# Minibinder mutants against the acetolactate synthase small subunit

The target is the small subunit of a bacterial acetolactate synthase.

Target sequence: MKYVISILMDDKIGALARITELFTSRGYNVDSICSGEAENVGTHRLTLVTGGDDQRINHILKLLKNIVYIFEVTLLKPDDSVSLELMLIKVKMNSENRARIIQLANAYEASIIEMNGKSASFRVVGSASLLDGMTDVFREFEIIELSRTGEAAIHK

Starting binder sequence: GDAEVARELRELYERVLARAKGPYTVESVVAVQDPDDPERYQANLVIRNLDTGRIMRISEPQRVPLQ

The predicted pose of the binder on its target:
Amino acid sequence: MKYVISILMDDKIGALARITELFTSRGYNVDSICSGEAENVGTHRLTLVTGGDDQRINHILKLLKNIVYIFEVTLLKPDDSVSLELMLIKVKMNSENRARIIQLANAYEASIIEMNGKSASFRVVGSASLLDGMTDVFREFEIIELSRTGEAAIHK
Amino acid sequence: GDAEVARELRELYERVLARAKGPYTVESVVAVQDPDDPERYQANLVIRNLDTGRIMRISEPQRVPLQ
Repeated sequence: MKYVISILMDDKIGALARITELFTSRGYNVDSICSGEAENVGTHRLTLVTGGDDQRINHILKLLKNIVYIFEVTLLKPDDSVSLELMLIKVKMNSENRARIIQLANAYEASIIEMNGKSASFRVVGSASLLDGMTDVFREFEIIELSRTGEAAIHK
Repeated sequence: GDAEVARELRELYERVLARAKGPYTVESVVAVQDPDDPERYQANLVIRNLDTGRIMRISEPQRVPLQ
């Protein structure tokens, strides 16, 4: 089962790496960690996506809550949250495939960042599954570069 | 620069992952300097679990110096 955990914490060097260690040393499958400055100066928010079962998730939530530089730990429910991920993708392009690349990008609601005679770069925001699907379709064009942030999430 | 930040992050996560259950490898680390603040970077990491083939993606801001 997929869990999305919001972690509000102090802006402490190495804190994300230590949270990663906590999950991976216990054998949790971590899909992504997306972090950045939170609403209050000097604080960060991490959105962590992990798999497991209810018992394991409840255990690690308790461990997180005991860490002194963590201020809040919230398990976000799909019905009560907004979750999105950014992907930047650059593909090889030529005159023969340009129209098809643009048509497929439009189907995924991707926006052109840069286009020249040999490549096209796009931004797209969506669910992880939508981004996975776009990546699979775009493999036929030779992906030059791809970067994904992982999901960021907040309460509704 | 970008390459030094990426190397330091790779080393940090390699140490963290040495304690993990299961073999992990840091597949890529990309750090891009903020054009308006040369001490700030945005880093993206891809880490692979070699037993399952699953990917863990990490996106985090960084400030230099890291150490």

All structures and effects on binding are computed estimates, and none has been tested experimentally.

## Leu12Trp + Arg19Asn + Ser59Val

In summary, Leu12Trp + Arg19Asn + Ser59Val is a large predicted setback from the starting design, which serves as the reference. On the binder's first helix, Leu12 touches target Ala17 and Arg19 forms a salt bridge with target Glu21. Binder Ser59, on the third strand, makes backbone hydrogen bonds to target Ile33 and Ser35. The mutant cannot be placed reliably, possibly because of added bulk or the lost charge.

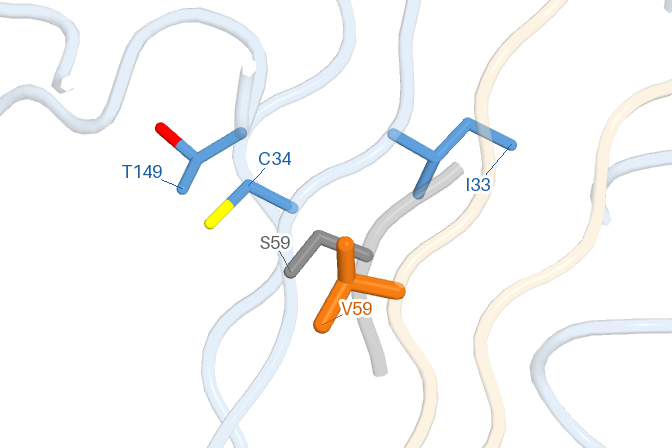
Ser59Val near target Ile33, Cys34 and Thr149, with the old side chain gray, the new one orange and target residues blue. The close-ups each come from a single predicted structure, whose polar contacts are dashed; the discussion ignores those that don't recur across predictions.

## Arg19Val + Arg57Val

For Arg19Val + Arg57Val, the computed verdict is a large loss. Binder Arg57 pairs its backbone with target Asp31 and Ile33 and lies against target Arg148, despite their like charges. Valine suits a strand, but it shortens this side chain and cannot form the salt bridge at binder position 19. No dependable complex emerges.

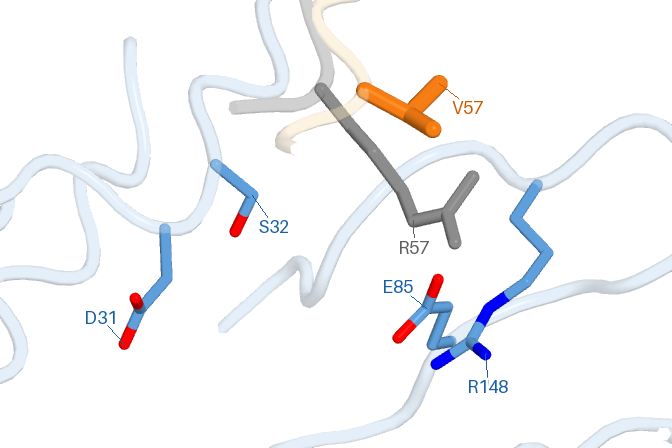
Arg57Val, overlaid on the reference pose, with target Asp31, Ser32 and Arg148.

## Tyr13Asp + Met56Gln + Glu60Leu

In short, Tyr13Asp + Met56Gln + Glu60Leu is expected to bind much worse. Binder Tyr13 covers target Leu16, Ala17 and Thr20, binder Met56 meets target Thr20 and Val30, and binder Glu60 touches target Leu16. The mutant's placement is uncertain; trading two large side chains for polar ones plausibly leaves this patch poorly covered.

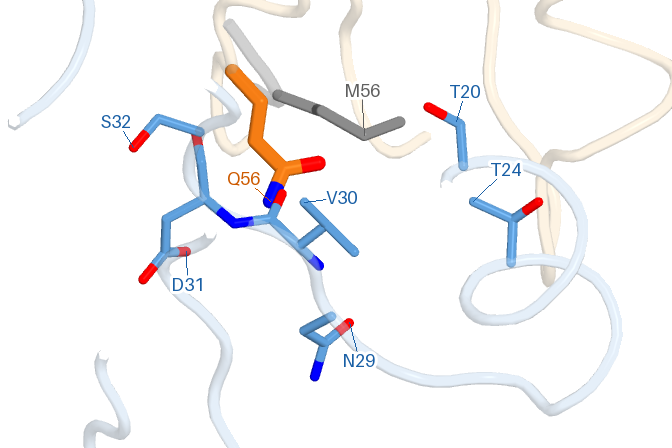
Met56Gln, overlaid on the reference pose, with target Thr20, Thr24 and Val30.

## Val16Leu + Leu17Ala + Arg54Met

The Val16Leu + Leu17Ala + Arg54Met mutant is predicted to be a far weaker binder than the reference. Binder Val16 fits against target Ala17, Thr20 and Glu21, while binder Leu17 grazes target Thr24. The swaps reshape this helix face and remove the charge that binder Arg54 offers target Asp31. Either could explain why no clear pose remains.

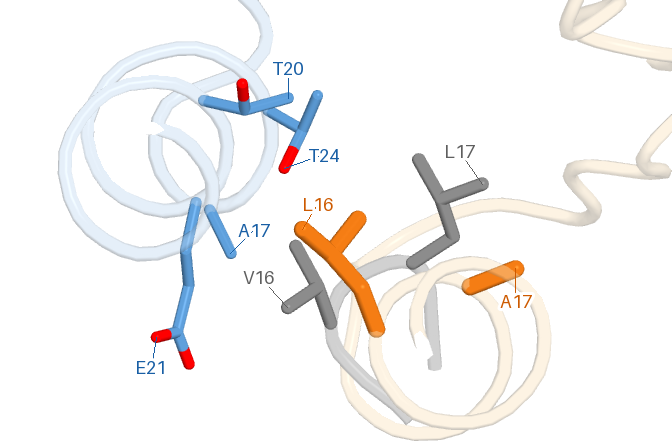
Val16Leu + Leu17Ala with target Ala17, Thr20, Glu21 and Thr24.

## Ala20Val + Arg57His + Glu60Gln

Mutant Ala20Val + Arg57His + Glu60Gln is classed as strongly lowering predicted affinity. Valine enlarges the binder loop residue resting on target Thr24, histidine shortens the side chain beside target Arg148, and glutamine removes a charge near target Leu16. Without a trustworthy pose, the cause stays open.

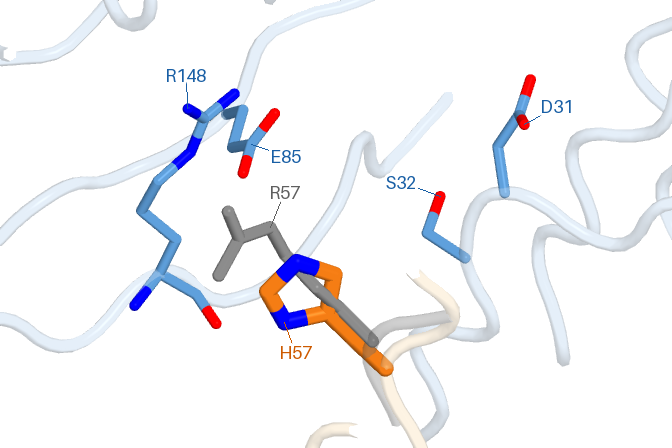
Arg57His, overlaid on the reference pose, with target Asp31, Ser32 and Arg148.

## Arg19His + Ala20His + Lys21Met

Overall, Arg19His + Ala20His + Lys21Met is a predicted setback. Binder His19 loses the salt bridge to target Glu21, although binder His20 hydrogen-bonds to that residue and touches target Ser25. Binder Met21 rests on target Thr24 and Ser25, but lacks the lysine's backbone bond to Thr24 and its reach to target Arg26 and Gly27. The new contacts apparently do not repay those lost.

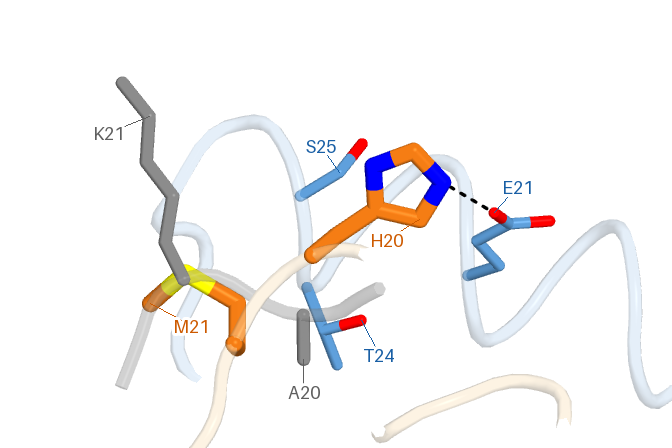
Lys21Met + Ala20His, with the old binder overlaid on the new pose, near target Glu21, Thr24 and Ser25.

## Ile55Tyr + Met56Leu + Arg57His

The computed verdict on Ile55Tyr + Met56Leu + Arg57His is a large loss. These consecutive binder residues run along target Val30 and Asp31, which Ile55 only brushes. The mutant has no well-defined docking position. Leucine keeps binder position 56 nonpolar, so side-chain shape or the neighboring swaps may be responsible.

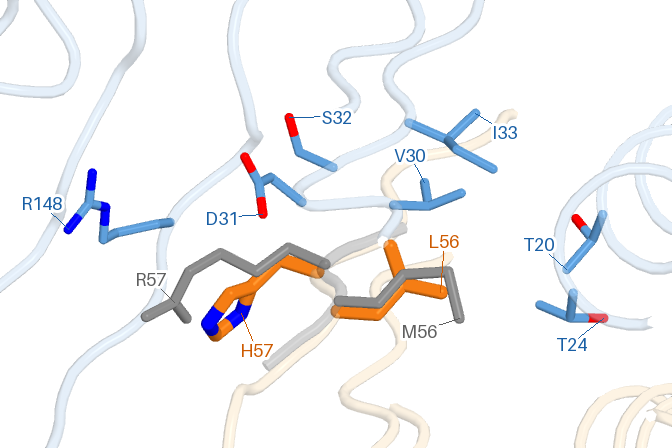
Arg57His + Met56Leu with target Thr20, Val30, Asp31 and Arg148.

## Tyr13Met + Lys21Ser

Briefly, Tyr13Met + Lys21Ser is expected to bind much worse. Binder Met13 retains only target Thr20, giving up Leu16 and Ala17. Binder Ser21 keeps the backbone bond to target Thr24 but loses the packing on target Ser25, Arg26 and Gly27. Binder Met56 also leaves target Thr20. The smaller side chains seem to cover too little surface.

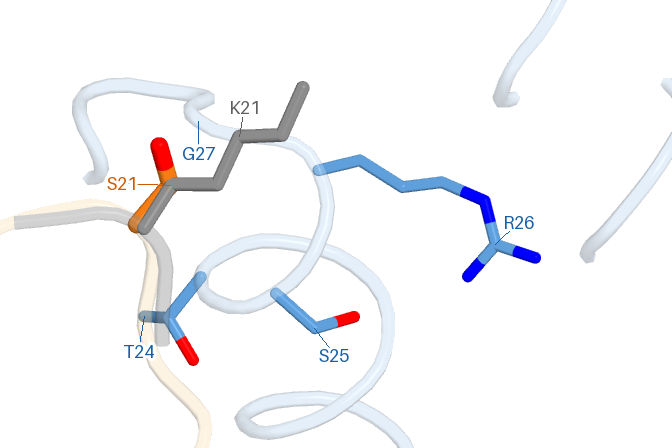
Lys21Ser with target Thr24, Ser25, Arg26 and Gly27.

## Met56Ile + Arg57His + Glu60Thr

The Met56Ile + Arg57His + Glu60Thr mutant is modeled as a far weaker binder than the reference. All three swaps shorten side chains on the binder's pairing strand, facing target Thr20, Arg148 and Leu16, respectively. Lost reach could matter, but the pose is too uncertain to tell.

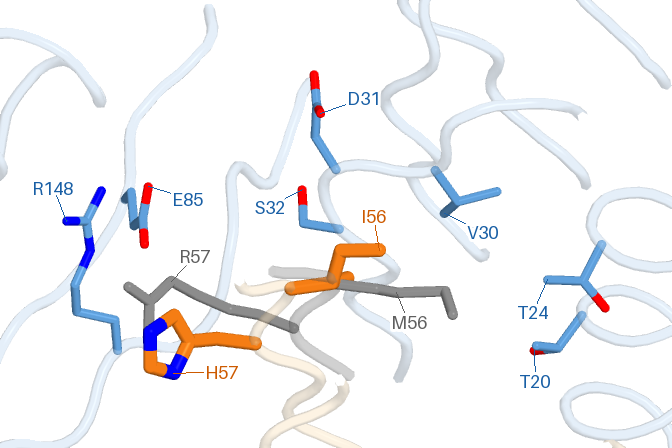
Arg57His + Met56Ile, overlaid on the reference pose, with target Thr20, Val30 and Arg148.

## Asp2Glu + Pro23Asn + Ile55Val

Mutant Asp2Glu + Pro23Asn + Ile55Val is classed as enhancing predicted affinity and becomes the reference. Binder positions 2 and 23 make no lasting target contact before or after, and Val55 brushes target Val30 and Asp31 as isoleucine did. Binder Met56 gains packing on target Thr24, while binder Tyr24 loses it. These small shifts do not explain the gain.

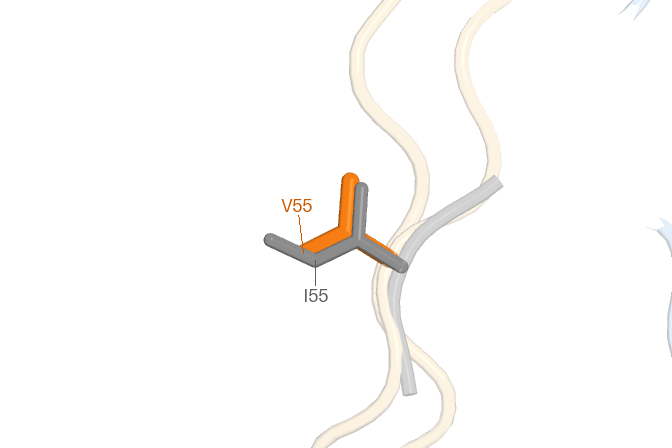
Ile55Val, with no target residue near enough to be drawn.

## Asn44Ser + Ile58Trp + Ser59Tyr

In summary, Asn44Ser + Ile58Trp + Ser59Tyr is a large predicted setback. Binder Asn44 only skims target Ser147 and Arg148. Binder Ile58, however, nestles against target Leu16 and Ile33, and binder Ser59 against target Cys34 and Thr149. Two aromatic side chains may crowd the paired strands, consistent with the lack of a reliable complex.

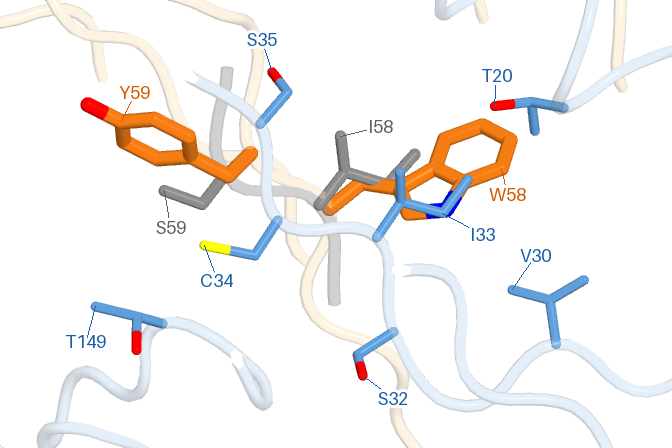
Ser59Tyr + Ile58Trp, overlaid on the reference pose, with target Ile33, Cys34, Ser35 and Thr149.

## Leu12Asp + Ile58Leu

For Leu12Asp + Ile58Leu, the computed verdict is a large loss. Aspartate replaces the binder's nonpolar contact to target Ala17 with a charge. Leucine moves the side-chain branch facing target Leu16 and Ile33, and favors strands less than isoleucine. Either swap might leave the pose unresolved.

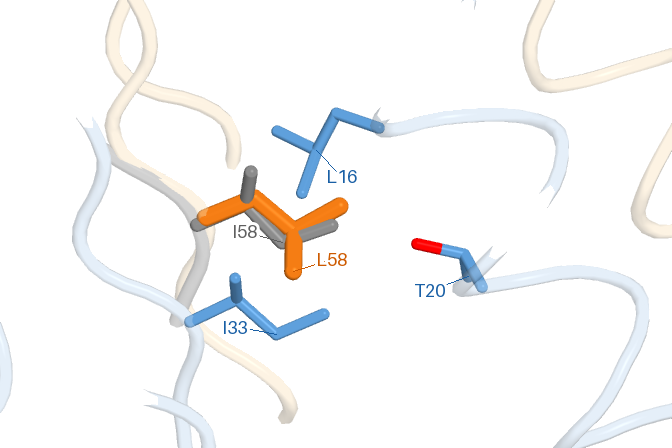
Ile58Leu with target Leu16, Thr20 and Ile33.

## Tyr24Val + Met56Arg + Arg57Leu

In short, Tyr24Val + Met56Arg + Arg57Leu is expected to bind much worse. Binder Tyr24 is now peripheral, grazing target Tyr28 and Asn29. The other swaps put a charge where methionine meets target Thr20, Thr24 and Val30, and remove the arginine beside target Arg148. No convincing pose results, perhaps because burying that charge is costly.

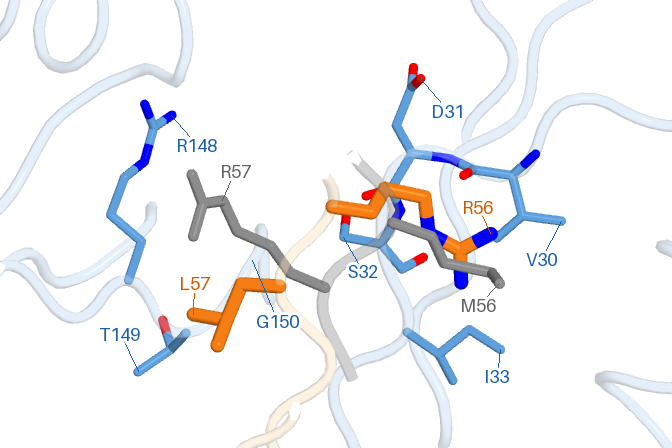
Arg57Leu + Met56Arg, overlaid on the reference pose, with target Val30, Asp31 and Arg148.

## Arg54Glu + Val55Ile + Pro61Arg

The Arg54Glu + Val55Ile + Pro61Arg mutant is predicted to be a weaker binder than the reference. Binder Arg61 replaces proline's packing on target Ser35 and Gly36 with a salt bridge to target Glu37. Binder Glu54 loses the bridge to target Asp31 and merely brushes target Asn29. Restoring binder Ile55 leaves its faint contacts unchanged, while Met56 loses target Thr20 and Thr24. The losses appear to outweigh the new bridge.

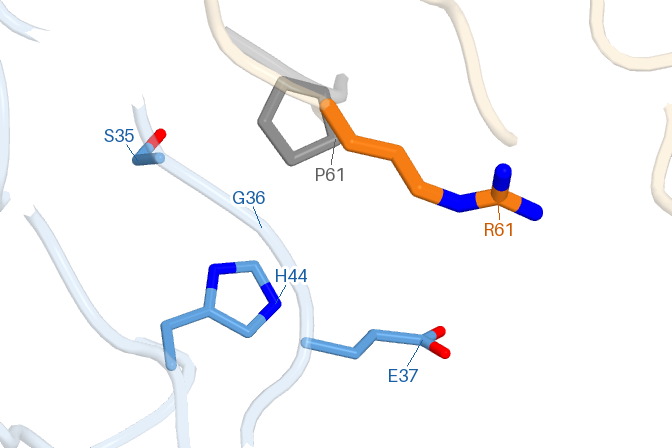
Pro61Arg with target Ser35, Gly36, Glu37 and His44.

## Glu60Met + Pro61Thr

Mutant Glu60Met + Pro61Thr is classed as enhancing predicted affinity and becomes the reference. Binder Met60 keeps the contact with target Leu16, now with a nonpolar side chain. Binder Thr61, which has the amide hydrogen that proline lacks, adds a backbone bond to target Ser35, and binder Arg63 gains a salt bridge to target Glu37. Longer strand pairing and better-matched packing may both contribute.

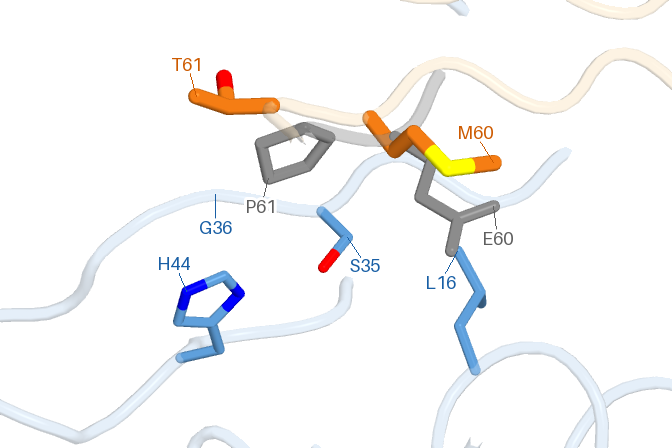
Pro61Thr + Glu60Met with target Leu16, Ser35, Gly36 and His44.

## Tyr13Glu + Arg54Gln + Arg57Ala

Overall, Tyr13Glu + Arg54Gln + Arg57Ala is a large predicted setback. The binder loses its aromatic cover over target Ala17 and Thr20, its charged partner for target Asp31 and the long side chain against target Arg148. The mutant cannot be positioned with confidence, and the swaps' effects are inseparable.

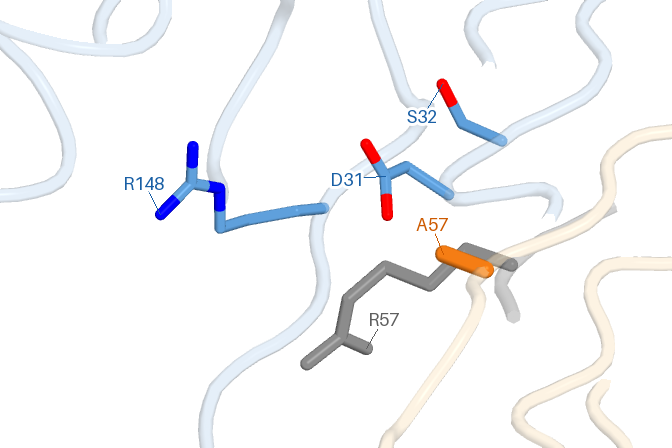
Arg57Ala, overlaid on the reference pose, with target Asp31, Ser32 and Arg148.

## The final design

The best design carries Asp2Glu + Pro23Asn + Ile55Val + Glu60Met + Pro61Thr. It is predicted to bind far better than the starting design, with a confidently modeled interface.

Final binder sequence: GEAEVARELRELYERVLARAKGNYTVESVVAVQDPDDPERYQANLVIRNLDTGRVMRISMTQRVPLQ

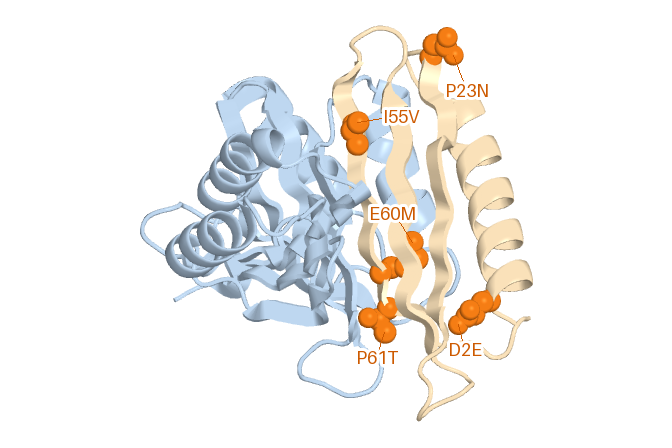
The final complex, with the target pale blue, the binder pale orange and side chains that differ from the start as orange spheres.

## What the predictions favor

Every mutant combines swaps, so preferences at single positions are inferences. The predictions favor a binder strand whose positions 57, 59 and 61 pair through the backbone with target Asp31, Ile33 and Ser35. Small serine suits position 59, and threonine at 61 allows a bond that proline does not. Arginine is best kept at 57 despite nearby target Arg148, since every mutant replacing it has much worse predicted binding.

Nonpolar packing supports this pairing, with binder Met56 on target Thr20 and Val30, Ile58 on target Ile33 and Met60 on target Leu16. Binder Leu12, aromatic Tyr13 and compact Val16 cover the target helix around Ala17 and Thr20. In the following binder loop, small Ala20 rests on target Thr24 and long Lys21 reaches target Arg26 and Gly27. Binder arginines at 19, 54 and 63 complement target Glu21, Asp31 and Glu37, respectively.

The predictions argue against charges at binder positions 12, 13 and 56, aromatic bulk at 58 and 59, and giving up the salt bridges at 19 and 54.